Interviewer: The target is a putative transcription factor of the WD40-like family, possibly just one domain of it.

Target sequence: MSHSQTQQTLISLDSPEPNVTLPNPFSNSDPTRIPTLFHVSFNQDSGCFAACTDRGFRIFNCDPFREIFRRDFVPGGGIGLVSMLFRCNILAFVGGGPDPLHPINKVMIWDDHQSRCIGELSFRSEVKGVRLRRHEIVVVLGHRIFVYNFADLKVLH

Starting minibinder: MSEKDKLPLKAMLFIALLSLIQVLSQRAKGNPKRFEKEINELQELLDNVPDMSDEEAKKIMKKYGFESNFSKDDYQKFFEKFANRFGLSSFFR

In silico complex, binder last:
């Protein structure tokens, strides 16, 4: 259970720039303001959760309770969905809120070790759910569920 | 894996407090002084959650009307009740 032993790759350099968000004084002019929350999701064993916000995402450990890391995105950084893969550096996320980081029809695969997206899946409609599993990516659209082979894809190796 | 059967009280409290702060911020509607005292108090609580005992967290959950005895499988019901009470159902989907 310790093959991702340090996970300091989940800690990235923050870009503490003023966020351009909602047109109210609390959200735009106070960089210490708590971001607007859009979604919360737990990882596969419920040991961690991700908070999706208007400025990025934050990952928390449940016990002991603490923030593990965050990624703040400069204006237009809304994240609507995040799925973790246990405690590893790979996440899937989808833009959200009124000013999404990416179009809401795309699932972005983020590698926190590299601090960048390493892949994406594009769909014809809004992504309603995303779940990473050991070997697959499950994507929920309105009336359909798509399952992709995650671990066997050459582009992801 | 043993942790999947228990939802830590402090994580639930943290999510609930964060959600309440967002409701008050939205209800302020651009008036920075409306709810400023309440939001500051909630932010202080939020910052202290990692250091709280479970007994302290239970007291705070009771004070704000959060149910404190839901299991991991029941946390959705907890937040649905909370969201319905405060009109926040979109936060907890």
């Amino acid at each position: 259970m310790s093959h991702s032993q340090t996970q300091q790759t989940l800690i990235s350099l923050d870009s503490p720039e003023p966020n351009v968000t909602l047109p109210n004084p609390f959200s735009n002019s106070d960089p210490t303001r708590i971001p607007t929350l859009f979604h919360v999701s737990f990882n596969q064993d419920s040991g961690c959760f991700a908070a999706c916000t208007d400025r990025g995402f934050r990952i928390f450990n449940c016990d002991p309770f603490r923030e593990i890391f965050r990624r703040d995105f400069v204006p237009g950084g809304g994240i609507g969905l995040v799925s973790m893969l246990f405690r590893c550096n790979i996440l899937a996320f989808v833009g959200g809120g009124p000013d999404p980081l990416h179009p809401i029809n795309k699932v972005m695969i983020w590698d926190d070790h590299q601090s960048r997206c390493i892949g994406e899946l594009s769909f014809r409609s809004e992504v309603k759910g995303v779940r990473l599993r050991r070997h697959e990516i499950v994507v929920v659209l309105g009336h359909r569920i798509f399952v992709y082979n995650f671990a066997d894809l050459k582009v992801l190796h | 894996m043993s942790e999947k059967d228990k939802l830590p009280l402090k994580a639930m409290l943290f999510i609930a407090l964060l959600s309440l702060i967002q409701v008050l911020s939205q209800r302020a509607k651009g008036n920075p002084k409306r709810f400023e005292k309440e939001i500051n108090e909630l932010q202080e609580l939020l910052d202290n959650v990692p250091d709280m005992s479970d007994e302290e967290a239970k007291k705070i959950m009771k004070k704000y009307g959060f149910e404190s005895n839901f299991s991991k499988d029941d946390y959705q019901k907890f937040f649905e009740k909370f969201a319905n009470r405060f009109g926040l159902s979109s936060f907890f989907r």

Designer: Every structure and outcome here is computed, so rankings reflect predicted interfaces and not measured affinities.

Interviewer: The first step is A11M, in the binder's first helix, where Ala11 rests against the target's Cys62 and Phe65. What happens?

Designer: It ranks lower, and the starting design remains the parent. The variant has no reliably predicted placement on the target. Methionine probably needs more room than this spot offers.

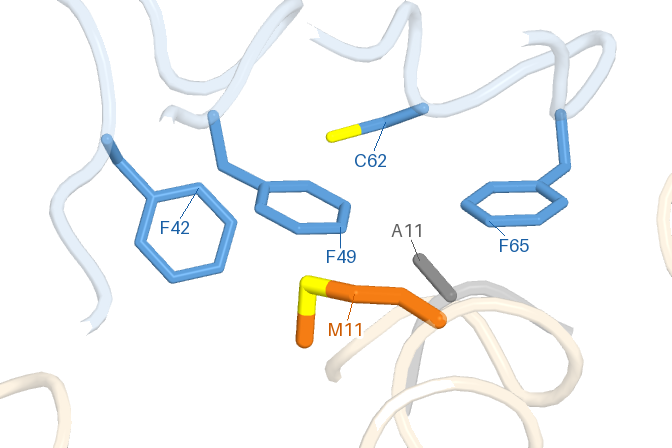
A11M near target Phe42, Phe49, Cys62 and Phe65, with the old side chain gray, the new one orange and target residues blue. Each close-up shows one of several predicted models, with close polar atoms joined by dashes; the text goes by what most predictions agree on, which may be fewer bonds.

Interviewer: On the same helix, Phe14 meets the target's Phe60 and Phe65. What about F14L?

Designer: This ranks lower too, with the binding mode uncertain. Leucine is still hydrophobic, but may lack the reach and flat face that suit those aromatic neighbors.

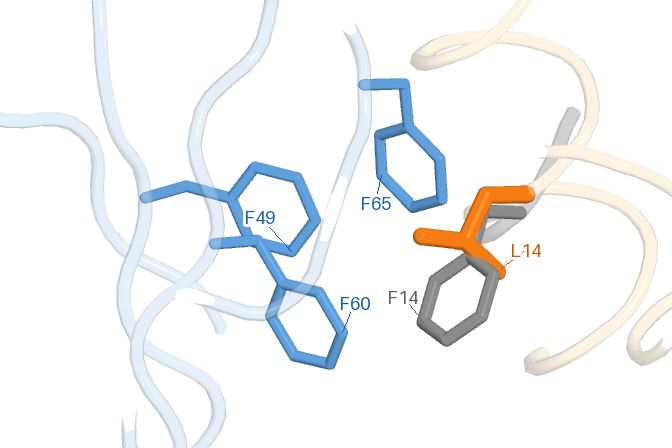
F14L overlaid on the parent's pose, with target Phe49, Phe60 and Phe65.

Interviewer: Next come P8Y, F14W, I15R and P32A together. Loop residue Pro8 touches the target's Cys62 and Asp63, Phe14 its Phe60 and Phe65, and Ile15 its Phe49. Pro32, in another loop, has no consistent contact.

Designer: The set ranks lower and cannot be placed with confidence. Larger rings or a charge among the target's phenylalanines could be responsible, but the effects cannot be separated.

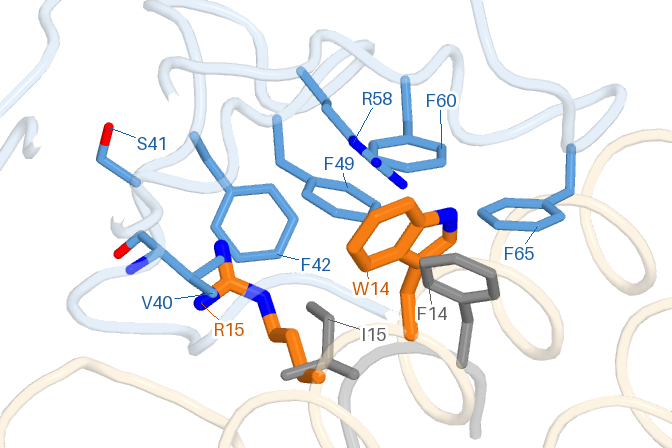
F14W and I15R overlaid on the parent's pose, near target Phe42, Phe49, Phe60 and Phe65.

Interviewer: Lys10, in the first helix, lies against the target's Phe65. How does K10F fare?

Designer: Lower than the parent, with no trustworthy arrangement of the complex. Pairing two rings sounds attractive, but lysine's flexible chain may fit an exposed edge better.

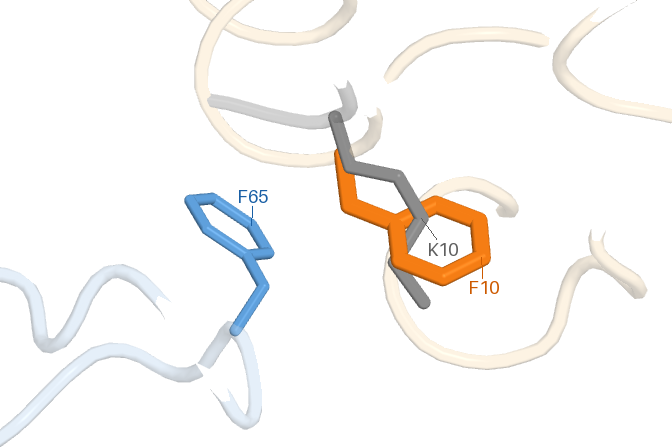
K10F beside target Phe65.

Interviewer: Further along that helix, Gln22 hydrogen-bonds to the backbone of target Pro35 and touches Thr36. What does Q22T do?

Designer: It ranks higher and becomes the parent. The binder shifts, and Thr22 keeps the Thr36 contact while bonding to the backbone of target Leu37 instead. A shorter polar side chain may let the helix settle better against this loop.

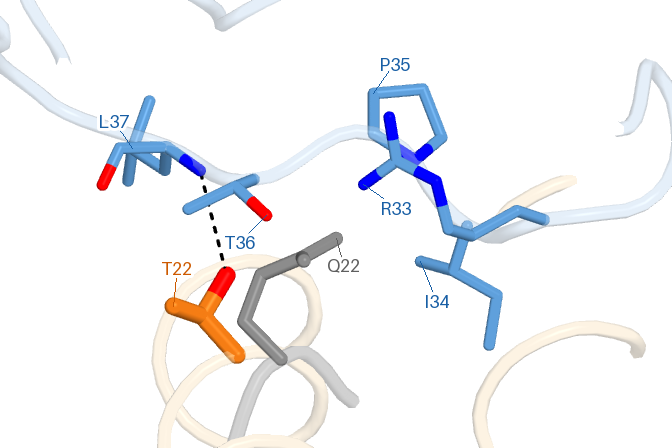
Q22T beside the target stretch from Arg33 to Leu37.

Interviewer: One turn back, Leu18 contacts the target's Leu37. And with L18F?

Designer: The design ranks far higher, so Phe18 is carried forward. In an adjusted pose, the ring reaches the target's Ile34 and Pro35 as well as Leu37. It likely covers a nonpolar surface that leucine only partly fills.

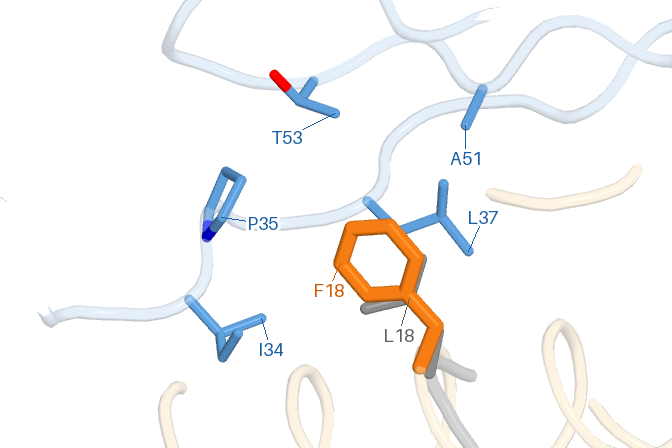
L18F with target Ile34, Pro35, Leu37, Ala51 and Thr53.

Interviewer: Now P8R, K10H, F14L and S19D. Pro8 sits by the target's Cys62 and Asp63, Lys10 by Phe65, and Phe14 by Phe60 and Phe65. Ser19, also in the first helix, just grazes target Leu37.

Designer: Together they rank far lower, leaving no dependable pose. F14L is unfavorable alone in the starting design, so it is a suspect, though any of the others may contribute.

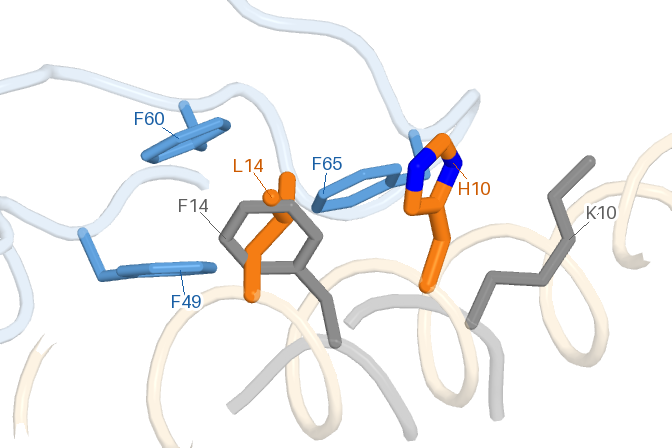
F14L and K10H overlaid on the parent's pose, with target Phe49, Phe60 and Phe65.

Interviewer: What about D5K, Q43E, P50E and K72V? In the second helix, Gln43 touches the target's Ile34 and Pro50 its Phe65. Asp5 in the opening loop and Lys72 in the fourth helix make no lasting contact in this parent.

Designer: This combination ranks higher, and all four enter the parent. Lys5 bonds to the backbone of target Asp45 and touches Ser46. Glu43 stays against Ile34, bonds to its backbone and forms a salt bridge with target Arg33. Glu50 lies along the target's Phe65 and Arg66 and bonds to the Glu67 backbone, while Val72 meets its Phe42 and Ser46.

As the pose moves, binder Phe14 gains target Phe49, and binder Tyr75 leaves target Phe42. Polar contacts around the hydrophobic center plausibly help, but no single substitution can take the credit.

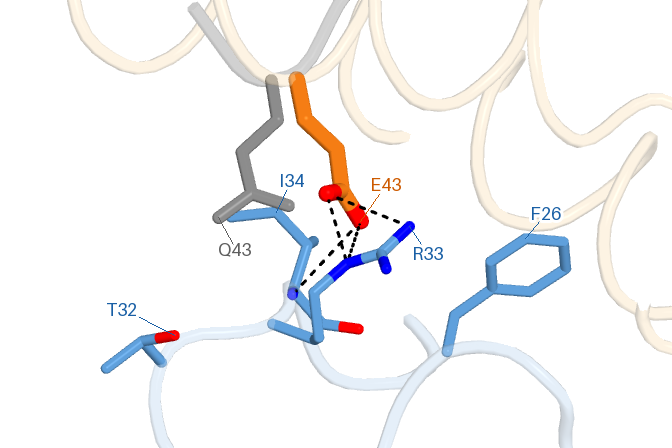
Q43E with target Phe26, Thr32, Arg33 and Ile34.

Interviewer: Leu46, in the second helix, also leans on the target's Ile34. Does L46F change anything?

Designer: The ranking is about level, and the parent stays. Phe46 touches the same residue. A shift brings binder Glu43 and Asp47 against target Arg33, and binder Tyr75 against target Val40, but binder Ala11 loses target Phe65. These changes may cancel out.

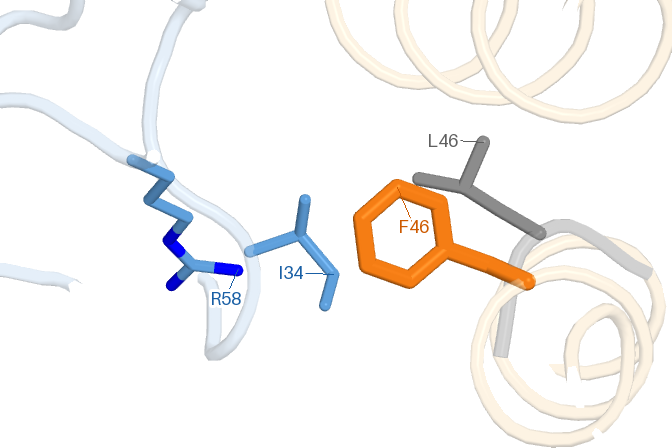
L46F with target Ile34 and Arg58.

Interviewer: Ser25, in the first helix, has no regular partner on the target. What comes of S25K?

Designer: It ranks about the same and is not kept. Lys25 bonds to the backbone of target Ile34, but the binder moves and its Glu43 loses the bridge to target Arg33, perhaps an even trade.

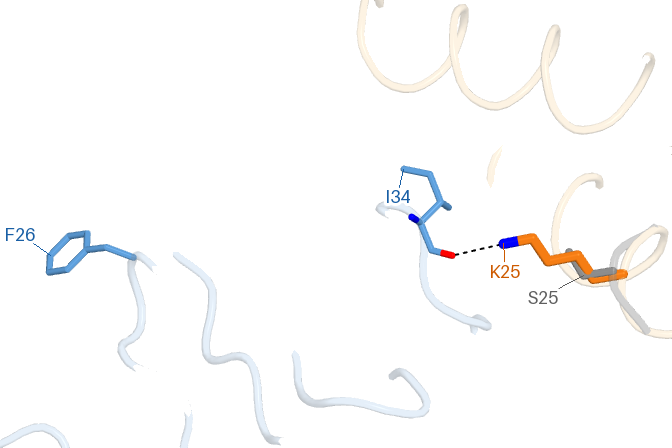
S25K with target Phe26 and Ile34.

Interviewer: Thr22 bonds to the backbone of target Leu37. How about T22D?

Designer: That ranks far lower. In the altered pose, Asp22 only brushes the target's Thr36 and Leu37, and the bond is gone. Threonine and glutamine can both donate a hydrogen bond, whereas charged aspartate cannot and is costly to bury, which may explain the drop.

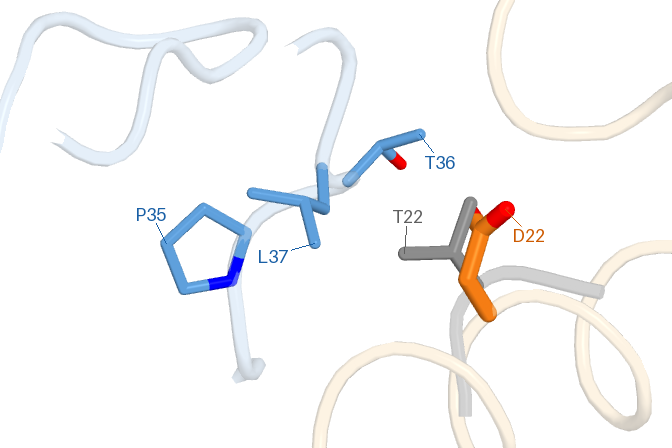
T22D with target Pro35, Thr36 and Leu37.

Interviewer: Take P8L alone, replacing the proline that nestles against the target's Cys62 and Asp63.

Designer: The variant ranks far below the parent, and its position on the target is unresolved. Proline's compact ring and restricted backbone may both matter just ahead of the first helix.

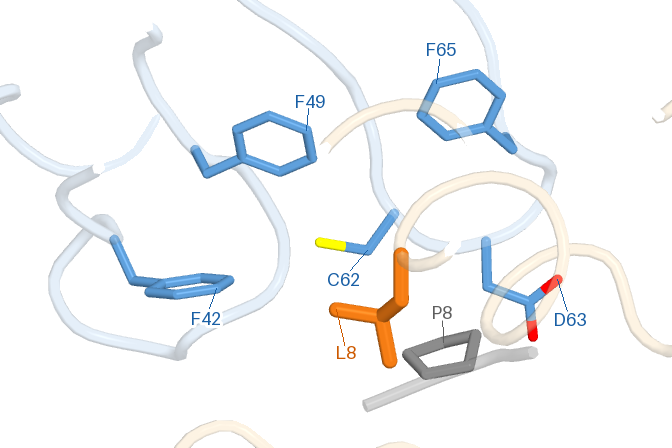
P8L overlaid on the parent's pose, near target Phe42, Cys62, Asp63 and Phe65.

Interviewer: Glu36, in the second helix, makes no persistent target contact. What does E36Q bring?

Designer: An essentially unchanged ranking, so the parent stands. The pose shifts and Gln36 touches target Pro31, but this peripheral contact seems to add little.

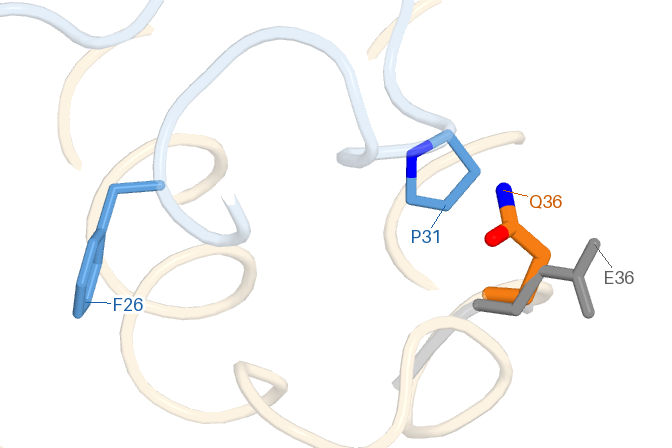
E36Q with target Phe26 and Pro31.

Interviewer: Then E50M, where Glu50 runs along the target's Phe65 and Arg66 and bonds to the Glu67 backbone?

Designer: It ranks lower. Met50 keeps the Phe65 and Arg66 contacts but loses the hydrogen bond. With the accompanying shift, binder Tyr75 reaches target Val40 and binder Glu43 loses its bridge to target Arg33. Glutamate's polar end appears useful here, beyond simple packing.

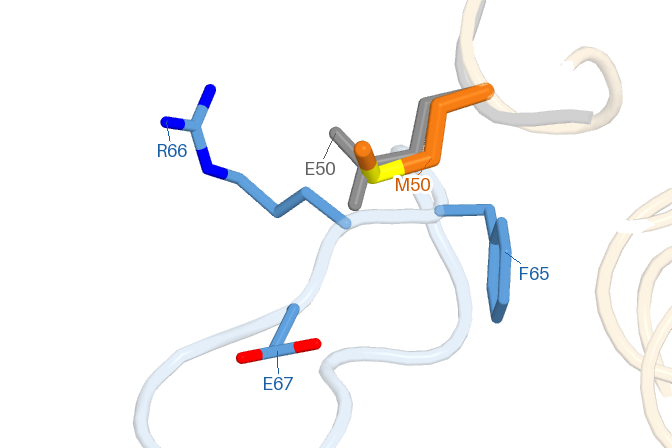
E50M with target Phe65, Arg66 and Glu67.

Interviewer: Consider L7F, V72E, F79N and F91M. Loop residue Leu7 contacts the target's Phe42. In the fourth helix, Val72 meets its Phe42 and Ser46, and Phe79 its Leu37 and His39. Phe91, in the tail, skims target Phe38.

Designer: They rank roughly even with the parent, which is retained. The binder repositions, leaving Phe7, Glu72 and Asn79 without steady contacts and Met91 faintly touching target Val140. Binder Lys5 also loses its bond to target Asp45, and binder Pro8 parts from target Asp63. The contacts don't explain why so many losses cost so little.

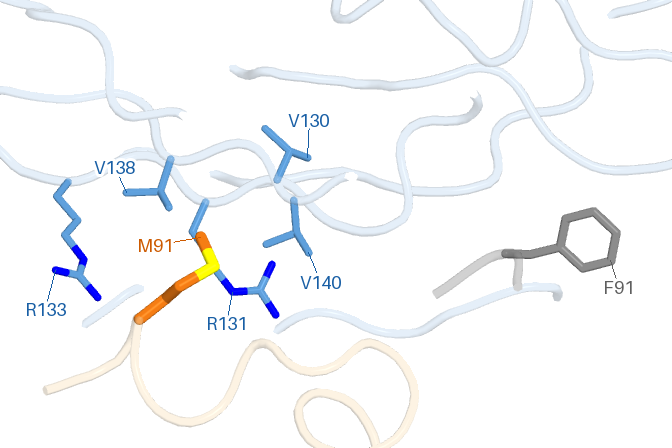
F91M with the parent overlaid on the new pose, near target Val130, Arg131, Arg133, Val138 and Val140.

Interviewer: Another group is L7F, F18Q, N31D and R93A. Leu7 touches the target's Phe42, and Phe18 covers its Ile34, Pro35 and Leu37. Loop residue Asn31 has no stable contact, and terminal Arg93 lightly meets target His39, Gly80 and Leu81.

Designer: This one ranks far lower. Gln18 bonds to the target's Pro35 backbone and touches Leu37 but loses Ile34, while Phe7, Asp31 and Ala93 hold no contacts. The pose changes, with binder Tyr75 regaining target Phe42 and binder Lys5 losing its bond to target Asp45. Given the gain from L18F, removing that ring is the likeliest cause, though it is not isolated here.

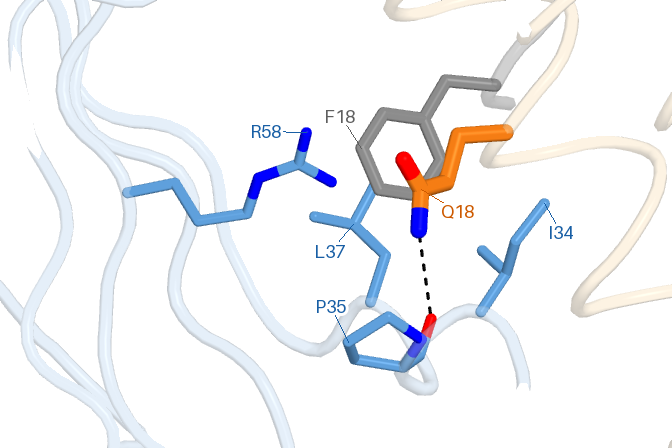
F18Q with the parent overlaid on the new pose, near target Ile34, Pro35, Leu37 and Arg58.

Interviewer: Back at Ser25, still without a firm target contact, what about S25R?

Designer: The ranking hardly moves, and serine stays. Arg25 bonds to the backbones of target Ile34 and Pro35, while a shift costs binder Lys5 its bond to target Asp45. As with lysine, a gain here seems offset elsewhere.

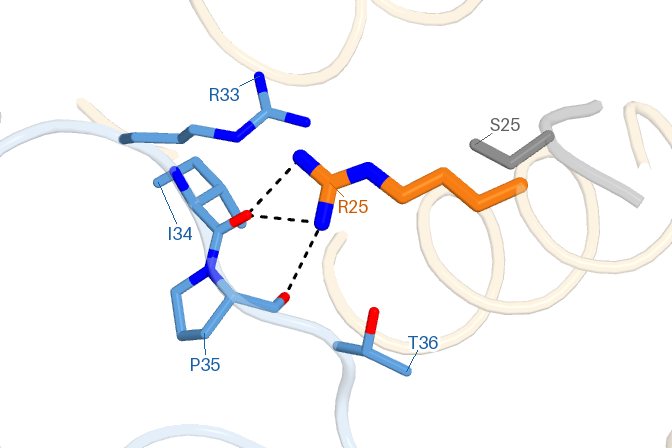
S25R with the parent overlaid on the new pose, beside target Arg33 through Thr36.

Interviewer: And P8F, at the proline beside the target's Cys62 and Asp63?

Designer: It ranks far lower, with no convincing placement. Tyrosine and arginine in combinations, and leucine and phenylalanine alone, all accompany this result, suggesting either tight space or a need for proline's backbone shape.

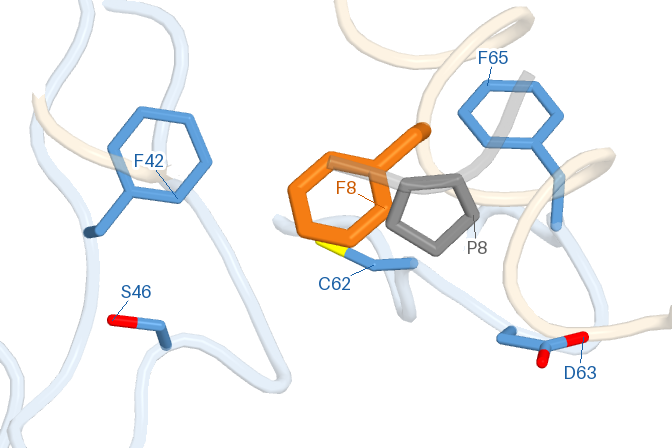
P8F overlaid on the parent's pose, near target Phe42, Cys62, Asp63 and Phe65.

Interviewer: Which design is best overall?

Designer: The one carrying Q22T, L18F, D5K, Q43E, P50E and K72V. It ranks far higher than the start, and its interface is confidently predicted.

Its sequence: MSEKKKLPLKAMLFIALFSLITVLSQRAKGNPKRFEKEINELEELLDNVEDMSDEEAKKIMKKYGFESNFSVDDYQKFFEKFANRFGLSSFFR

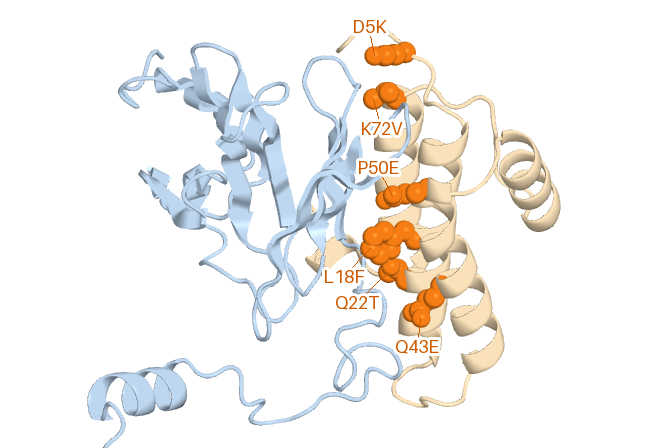
The final complex, with the target pale blue, the binder pale orange and side chains that differ from the start as orange spheres.

Interviewer: So what does this target want from a binder?

Designer: The predictions favor a helix spanning two largely hydrophobic patches. At the target's Phe49, Phe60, Cys62 and Phe65, they favor binder Pro8, a flexible Lys10, a small Ala11 and an aromatic Phe14, with nonpolar Ile15 alongside. At the target loop from Ile34 to Leu37, they favor phenylalanine at binder position 18 and a short hydrogen-bond donor, threonine, at 22.

Around the rim, they favor binder Glu50 reaching the target's Glu67 backbone. Binder Lys5, Glu43 and Val72 have support only as part of a group, and extra contacts from positions 25 and 36 bring no clear benefit. The changes to avoid are bulk at binder positions 8, 10 and 11, loss of the rings at 14 and 18, aspartate at 22 and methionine at 50.